# Substitutions in a minibinder against a DUF86 domain-containing protein

The target is a DUF86 domain-containing protein from Hyphomicrobiales.

Target sequence: MAPSPQERVIHIKDAIANIRTLRSQASDDRIKGDPILRAALERFFEIISEASRHVPTEWSIKYAHIPWKQIAGIGNVLRHAYDGVDVDALLNATTTDLDVLEQALDAFLATGSTSSE

Starting minibinder: DEEIEEAEEIFEELEELIEELKSPVKRARFGWAYRFYFNIFESSKKANRGFIRFLRDLLEELREEIREERQ

Modelled complex:
């Protein structure tokens, strides 16, 4: 049974929140030096990628400044490319770009869940 | 490596075409995609056929947007 669009958006927001928590509790150097923390960061990006594969077309048009197809491809790139993705690249992605994504996700949930019904 | 050289060429063209986009929304979209994948590529200096196919698809999408703006 497939998650609803709202559930997939919540999965993305949870993964973003987990990335932020990780960065608030460990320095970038610590994350790079600890294989457990590196794996956690990579997993959170895989979650974002997988859930983004199922974003409705109407919503991707409404928030066209977000590269939904390319975000959905991140997991494929991570799985197929590498002995290891450089953690610096993932950490650099956690700055302004995730904030923009989260703002769009918040708007989606407000539109879909502002119903008092 | 042939795939690495192809990836480098694709990133160069992506950067040039993104600068040609007129729409700020499109520039933000392709700019984000460019930065994310370029940082991954530059950090690893590795590329394979799946990564190249992904980059080619991104480039073709960008070319379509440029063509639409020229109409």
């Amino acid at each position: 049974m497939a998650p609803s669009p709202q559930e997939r958006v919540i999965h993305i927001k949870d993964a973003i929140a987990n990335i932020r928590t990780l960065r608030s509790q460990a320095s970038d150097d610590r994350i790079k030096g600890d294989p457990i923390l590196r794996a956690a960061l990579e997993r959170f990006f895989e979650i974002i990628s997988e859930a983004s594969r199922h974003v409705p077309t109407e919503w991707s048009i409404k928030y066209a400044h977000i590269p939904w197809k390319q975000i959905a491809g991140i997991g494929n790139v991570l799985r197929h490319a590498y002995d290891g993705v450089d953690v610096d690249a993932l950490l650099n992605a956690t700055t302004t770009d995730l904030d923009v994504l989260e703002q769009a996700l918040d708007a989606f949930l407000a539109t879909g869940s502002t119903s008092s019904e | 490596d042939e795939e690495i050289e192809e990836a480098e060429e694709i990133f160069e063209e992506l950067e040039e075409l993104i600068e040609e986009l007129k729409s700020p929304v499109k520039r933000a979209r392709f700019g984000w995609a460019y930065r994310f994948y370029f940082n991954i590529f530059e950090s690893s200096k590795k590329a394979n056929r799946g990564f190249i196919r992904f980059l080619r698809d991104l480039l073709e999408e960008l070319r379509e947007e440029i063509r639409e703006e020229r109409q």

Every structure and binding effect described here is predicted by computation rather than measured.

## Step 1: F36L

What does F36L, in the binder's second helix, do to the starting design? The variant comes out ahead in the prediction and becomes the working design. The starting sequence has no reliable placement on the target, whereas L36 settles against the target's Q70 and I74. A branched, flexible leucine may fit this spot more easily than a rigid ring.

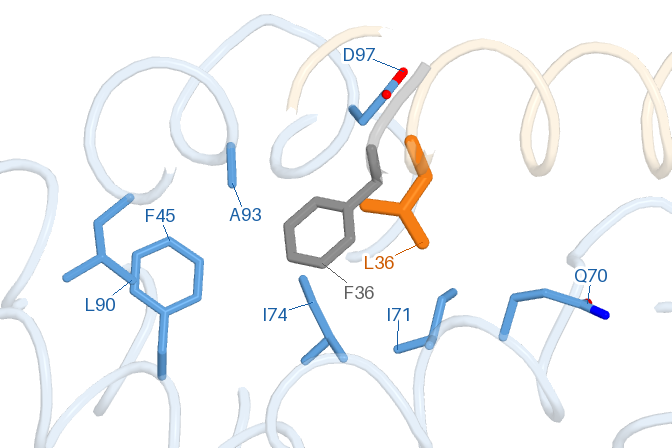
F36L near the target's Q70, I71 and I74, with the old side chain gray, the new one orange and target residues blue. Throughout, dashed lines are the polar contacts of just the one model drawn; some don't hold up in repeat predictions, and the text doesn't count them.

## Step 2: G50E

Does G50E, in the third helix, make a difference? Predicted binding is about the same, so G50 stays. Glycine only grazes the target's H80, while glutamate rests against it. However, the binder's F54 loses H80, and I40 loses a backbone hydrogen bond to the target's Y82. The gains and losses may simply cancel.

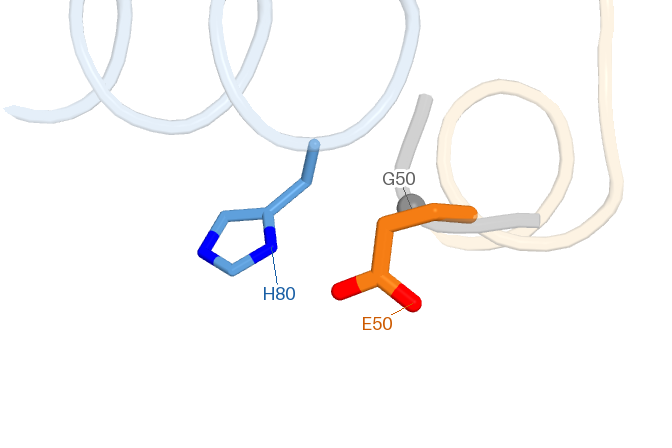
G50E beside the target's H80.

## Step 3: K46R

How does K46R fare in the loop between those helices? It comes out level with the working design and is not kept. Lysine and arginine both lie against the target's Y82, and either long, positively charged side chain seems adequate there.

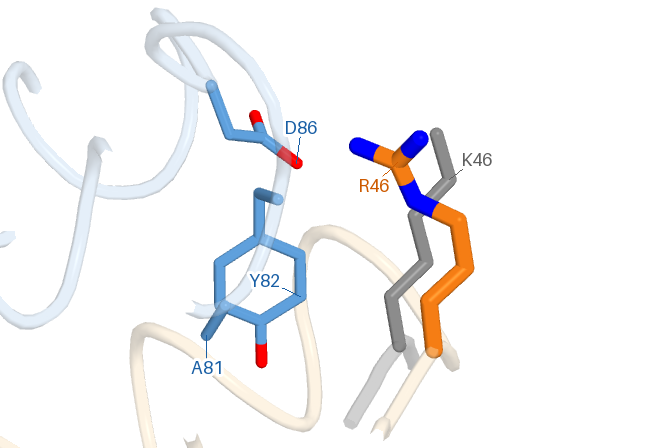
K46R with the target's A81, Y82 and D86.

## Step 4: F51N

What follows when F51N puts a small polar group in the third helix? Expected binding hardly changes, and F51 remains. The ring touches the target's V77 and A81, but asparagine keeps only A81. The binder's I40 also lets go of the target's Y82, while S43 gains the target's D86 and E65 hydrogen-bonds to its Q70. This rearrangement may compensate for the missing ring.

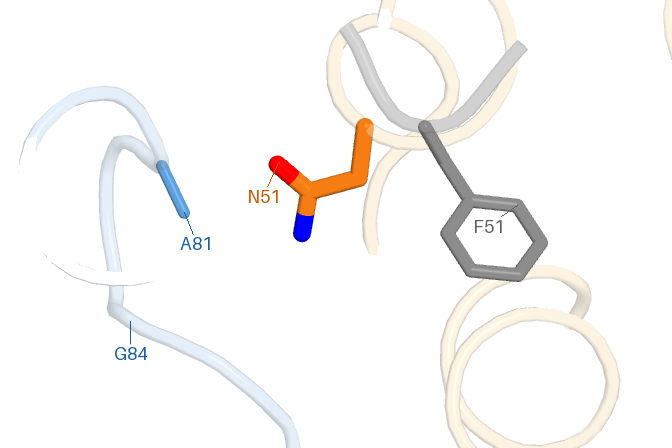
F51N near the target's A81 and G84, with the old binder overlaid on the new pose.

## Step 5: Y37L

What is the effect of Y37L in the second helix? The prediction is roughly a tie, so Y37 is retained. Tyrosine lies across the target's Q70 and V77, whereas leucine just brushes its I74. Meanwhile, the binder's I40 picks up I74 and F54 picks up Q70. Neighbouring residues can apparently make up for a smaller hydrophobic side chain here.

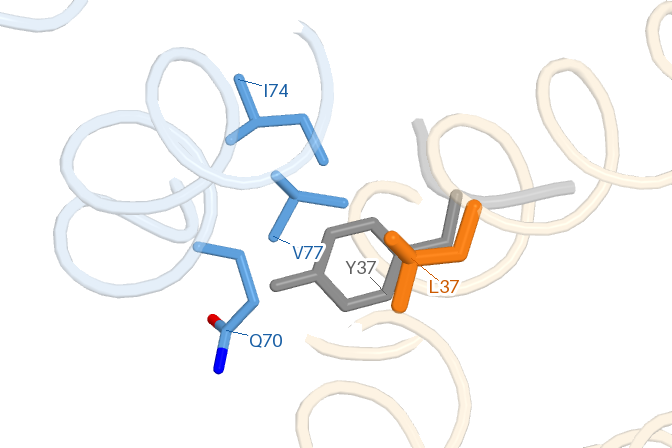
Y37L with the target's Q70, I74 and V77.

## Step 6: F54Y

Does adding a hydroxyl through F54Y matter? The variant is expected to be a stronger binder, and the working design now carries F36L+F54Y. In the third helix, F54 touches the target's N76, V77 and H80, while Y54 keeps only V77. The binder's I40 gains the target's I74, and K46 replaces I40 in making a backbone hydrogen bond to its Y82. The hydroxyl shows no hydrogen bond to the target, so any benefit may come from how the binder sits as a whole.

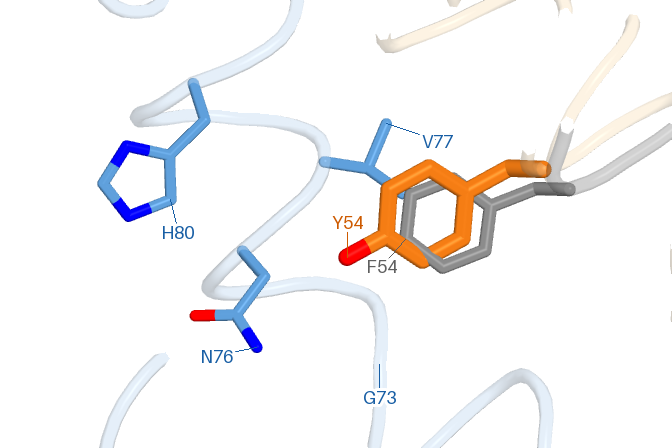
F54Y among the target's G73, N76, V77 and H80.

## Step 7: F51Y

And the same addition one turn away, F51Y? It is neither ahead nor behind in the prediction, and is set aside. In the current working design, F51 touches the target's V77, A81 and Y82; tyrosine touches H80 and A81. The binder's Y54 gains a hydrogen bond to the target's N76, but I40 exchanges the target's I74, L78 and Y82 for V77. Contacts are redistributed with no evident net benefit.

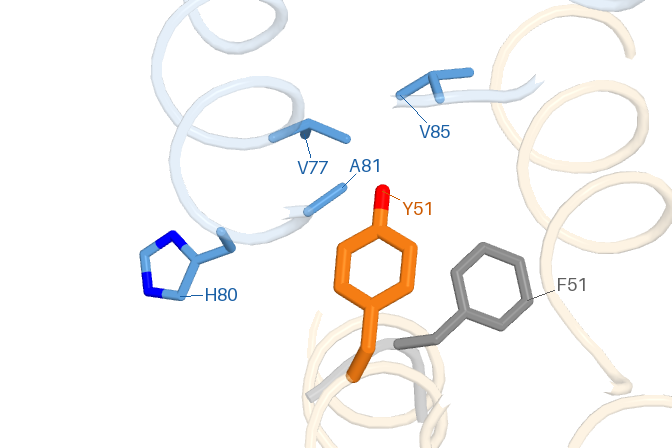
F51Y near the target's V77, H80, A81 and V85, with the old binder overlaid on the new pose.

## Step 8: Y37Q

How does the design respond to Y37Q? It falls far behind in the prediction, and Y37 stays. Tyrosine's contacts with the target's Q70 and V77 give way to a complex with no dependable arrangement. Since leucine is tolerated in step 5, albeit before F54Y, the position probably needs hydrophobic surface more than a ring as such, and glutamine's polar amide supplies little.

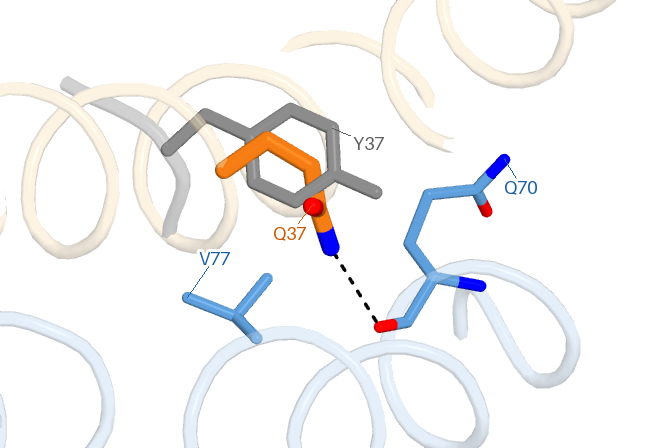
Y37Q with the target's Q70 and V77.

## Step 9: F51M

What about methionine in the third helix, F51M? A much weaker binder is expected, so the substitution is dropped. F51 sits against the target's V77, A81 and Y82, but the variant cannot be placed with confidence. The contacts do not explain why. Both tyrosine and, before F54Y, asparagine are tolerated, so neither size nor hydrophobicity gives a simple rule.

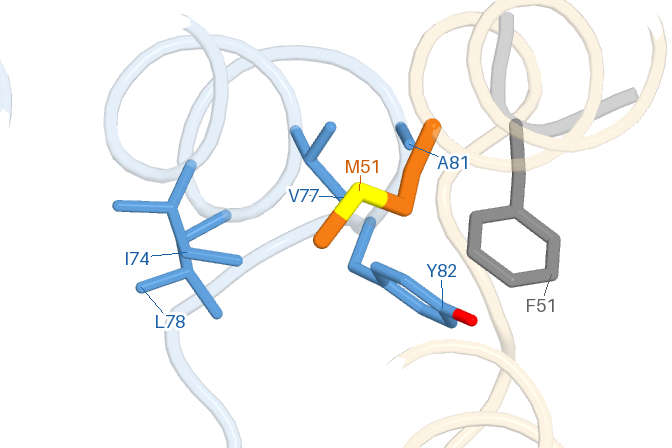
F51M overlaid on the earlier design's pose, near the target's I74, V77, L78, A81 and Y82.

## Step 10: A33M

What happens when A33M lengthens a side chain in the second helix? The result comes out far behind in the prediction, and A33 is kept. Alanine nestles against the target's P67 and Q70, while methionine leaves the binding geometry uncertain. The helix probably passes too close to the target here to admit a long side chain.

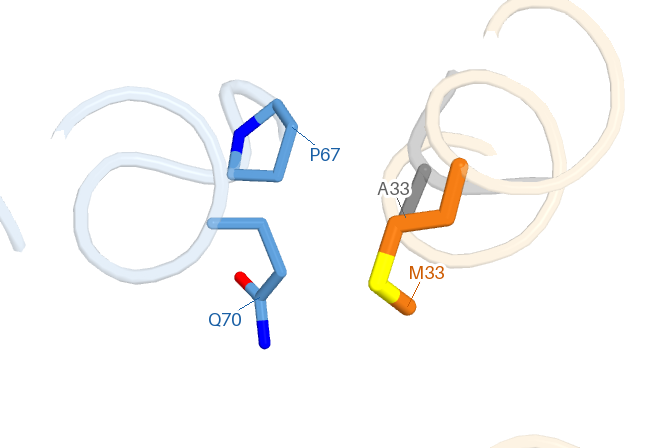
A33M facing the target's P67 and Q70.

## Step 11: L36T

How does L36T compare with the working design? It is expected to be a far weaker binder and is discarded. Leucine contacts the target's Q70 and I74, but threonine, like the original phenylalanine, yields no trustworthy placement. Threonine is shorter, partly polar and less suited to a helix. Together, the variants suggest a site that prefers a medium-sized aliphatic side chain.

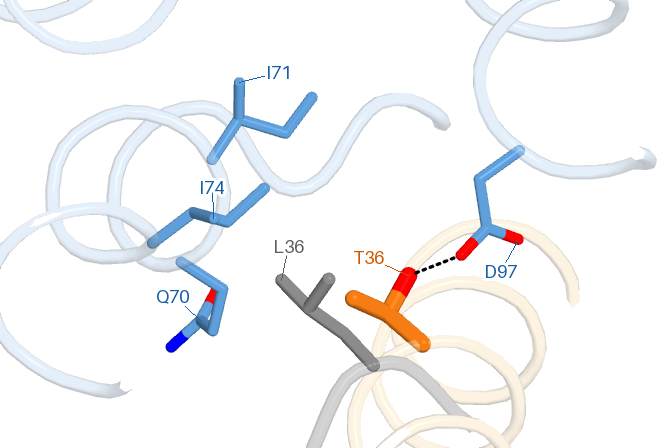
L36T with the target's Q70, I71, I74 and D97.

## Step 12: R29K

Does R29K, early in the second helix, shift the balance? The two designs are about even in the prediction, and R29 stays. Lysine loses arginine's hydrogen bond to the backbone of the target's A64 and its contact with I66. It still lies along the target's H65 and P67 and keeps the backbone-to-backbone hydrogen bond with H65, which appears to be enough.

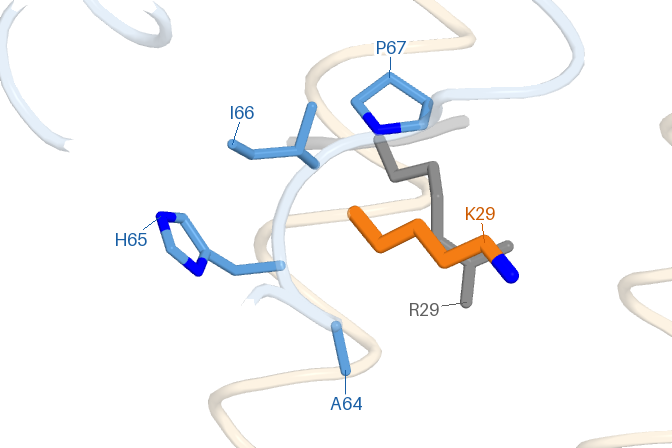
R29K along the target's A64, H65, I66 and P67.

## Step 13: W32F

What comes of W32F, a smaller aromatic in the second helix? It comes out far ahead in the prediction and joins the working design, giving W32F+F36L+F54Y. Both rings contact the target's I66, P67, I71, D97, V100 and L101, a largely hydrophobic pocket. Nearby, the binder's L36 now reaches the target's T96, and N39 gains a backbone hydrogen bond to its N92, though S44 loses the target's Y82. Phenylalanine may fill the pocket with less crowding, letting the helix seat better.

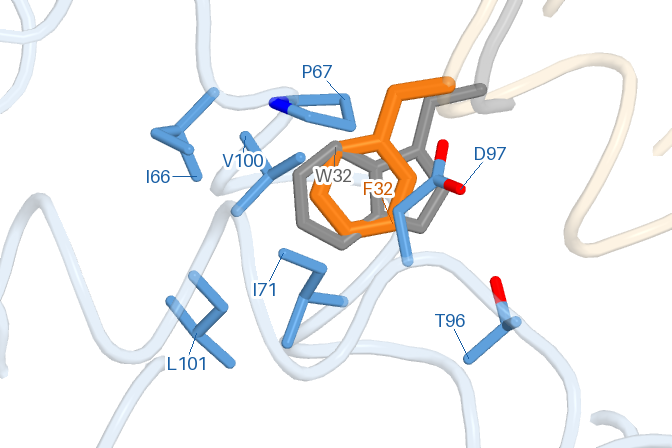
W32F among the target's I66, P67, I71, T96, D97, V100 and L101.

## Step 14: V25T

Does the polar swap V25T register at the start of that helix? Expected binding is essentially unchanged, so V25 remains. The two side chains have similar shapes, and both touch the target's A64 and H65. A salt bridge between the binder's K46 and the target's D86 disappears at no apparent cost.

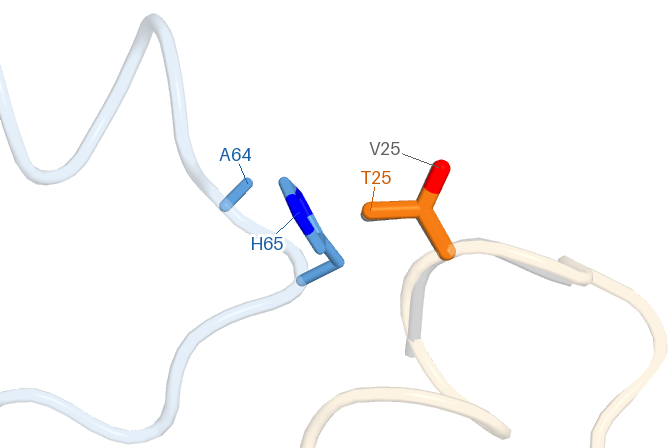
V25T beside the target's A64 and H65.

## Step 15: F32I

Where does F32I leave the design? Far behind in the prediction, so F32 stays. Isoleucine retains the target's P67, D97 and V100 but no longer reaches I66, I71 or L101. The binder's L36 also loses the target's I71 and T96, and N39 loses its backbone hydrogen bond to the target's N92. If tryptophan is too bulky for this pocket, isoleucine seems too small to fill it.

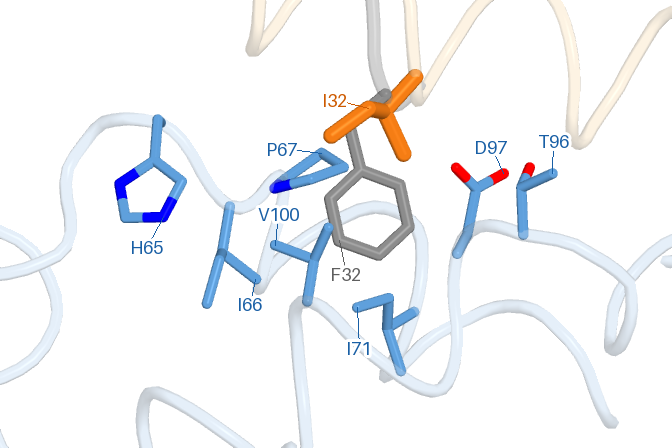
F32I with the target's H65, I66, P67, I71, T96, D97 and V100.

## Step 16: L58I

Does moving a side-chain branch through L58I matter in the third helix? The variant is expected to be a weaker binder and is not carried forward. Both isomers touch the target's Q70. The binder's Y37 gains a hydrogen bond to that residue's backbone, but L36 loses Q70, and F32 loses the target's V100 and L101. Branching nearer the backbone may nudge the helices and draw F32 partly out of its pocket.

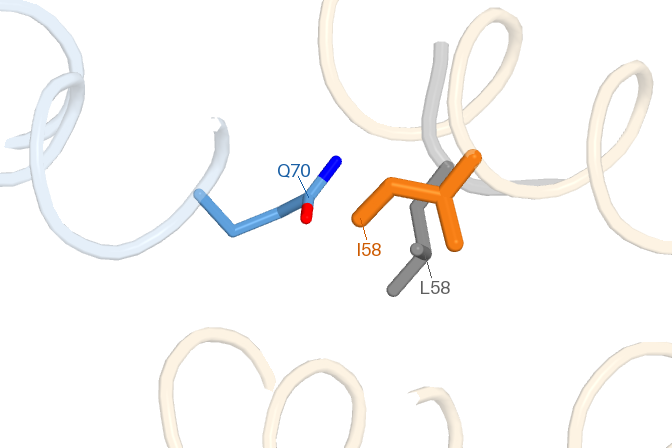
L58I next to the target's Q70.

## W32F+F36L+F54Y

The best design overall carries these three substitutions. It comes out far ahead of the start in the prediction, with a confidently modelled interface.

Final sequence: DEEIEEAEEIFEELEELIEELKSPVKRARFGFAYRLYFNIFESSKKANRGFIRYLRDLLEELREEIREERQ

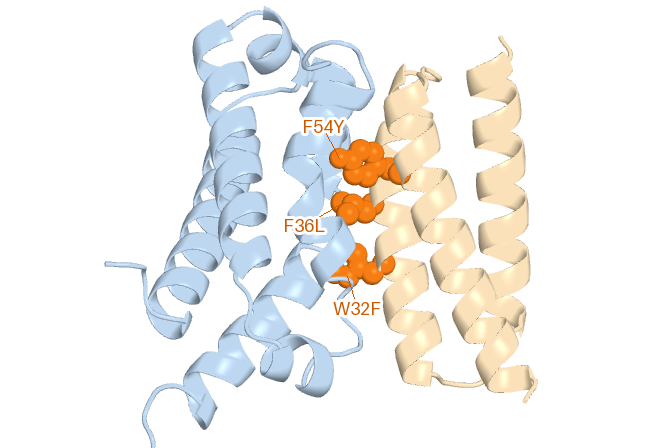
The whole final complex, with the target pale blue, the binder pale orange and side chains that differ from the start as orange spheres.

## What this target wants from a binder

The predictions favor a closely fitted hydrophobic face on the binder's second helix. They prefer phenylalanine at 32, in the pocket around the target's I66, I71, V100 and L101; small alanine at 33, against its P67 and Q70; leucine at 36, against its I71 and I74; and tyrosine or leucine at 37. On the third helix, they favor tyrosine at 54 over the target's V77 and leucine at 58 beside its Q70.

Polar contacts complete the modelled interface, including binder R35 with target D97, N39 with target N92 and T95, and E61 with target Q70, although those binder positions go untested. Positions 25, 29, 46 and 50 accept the substitutions tried without predicted gain.

The predictions argue against tryptophan or isoleucine at 32, methionine at 33 or 51, phenylalanine or threonine at 36, glutamine at 37 and isoleucine at 58. Overall, they favor matching each side chain's size and shape to its site over simply adding bulk or contacts.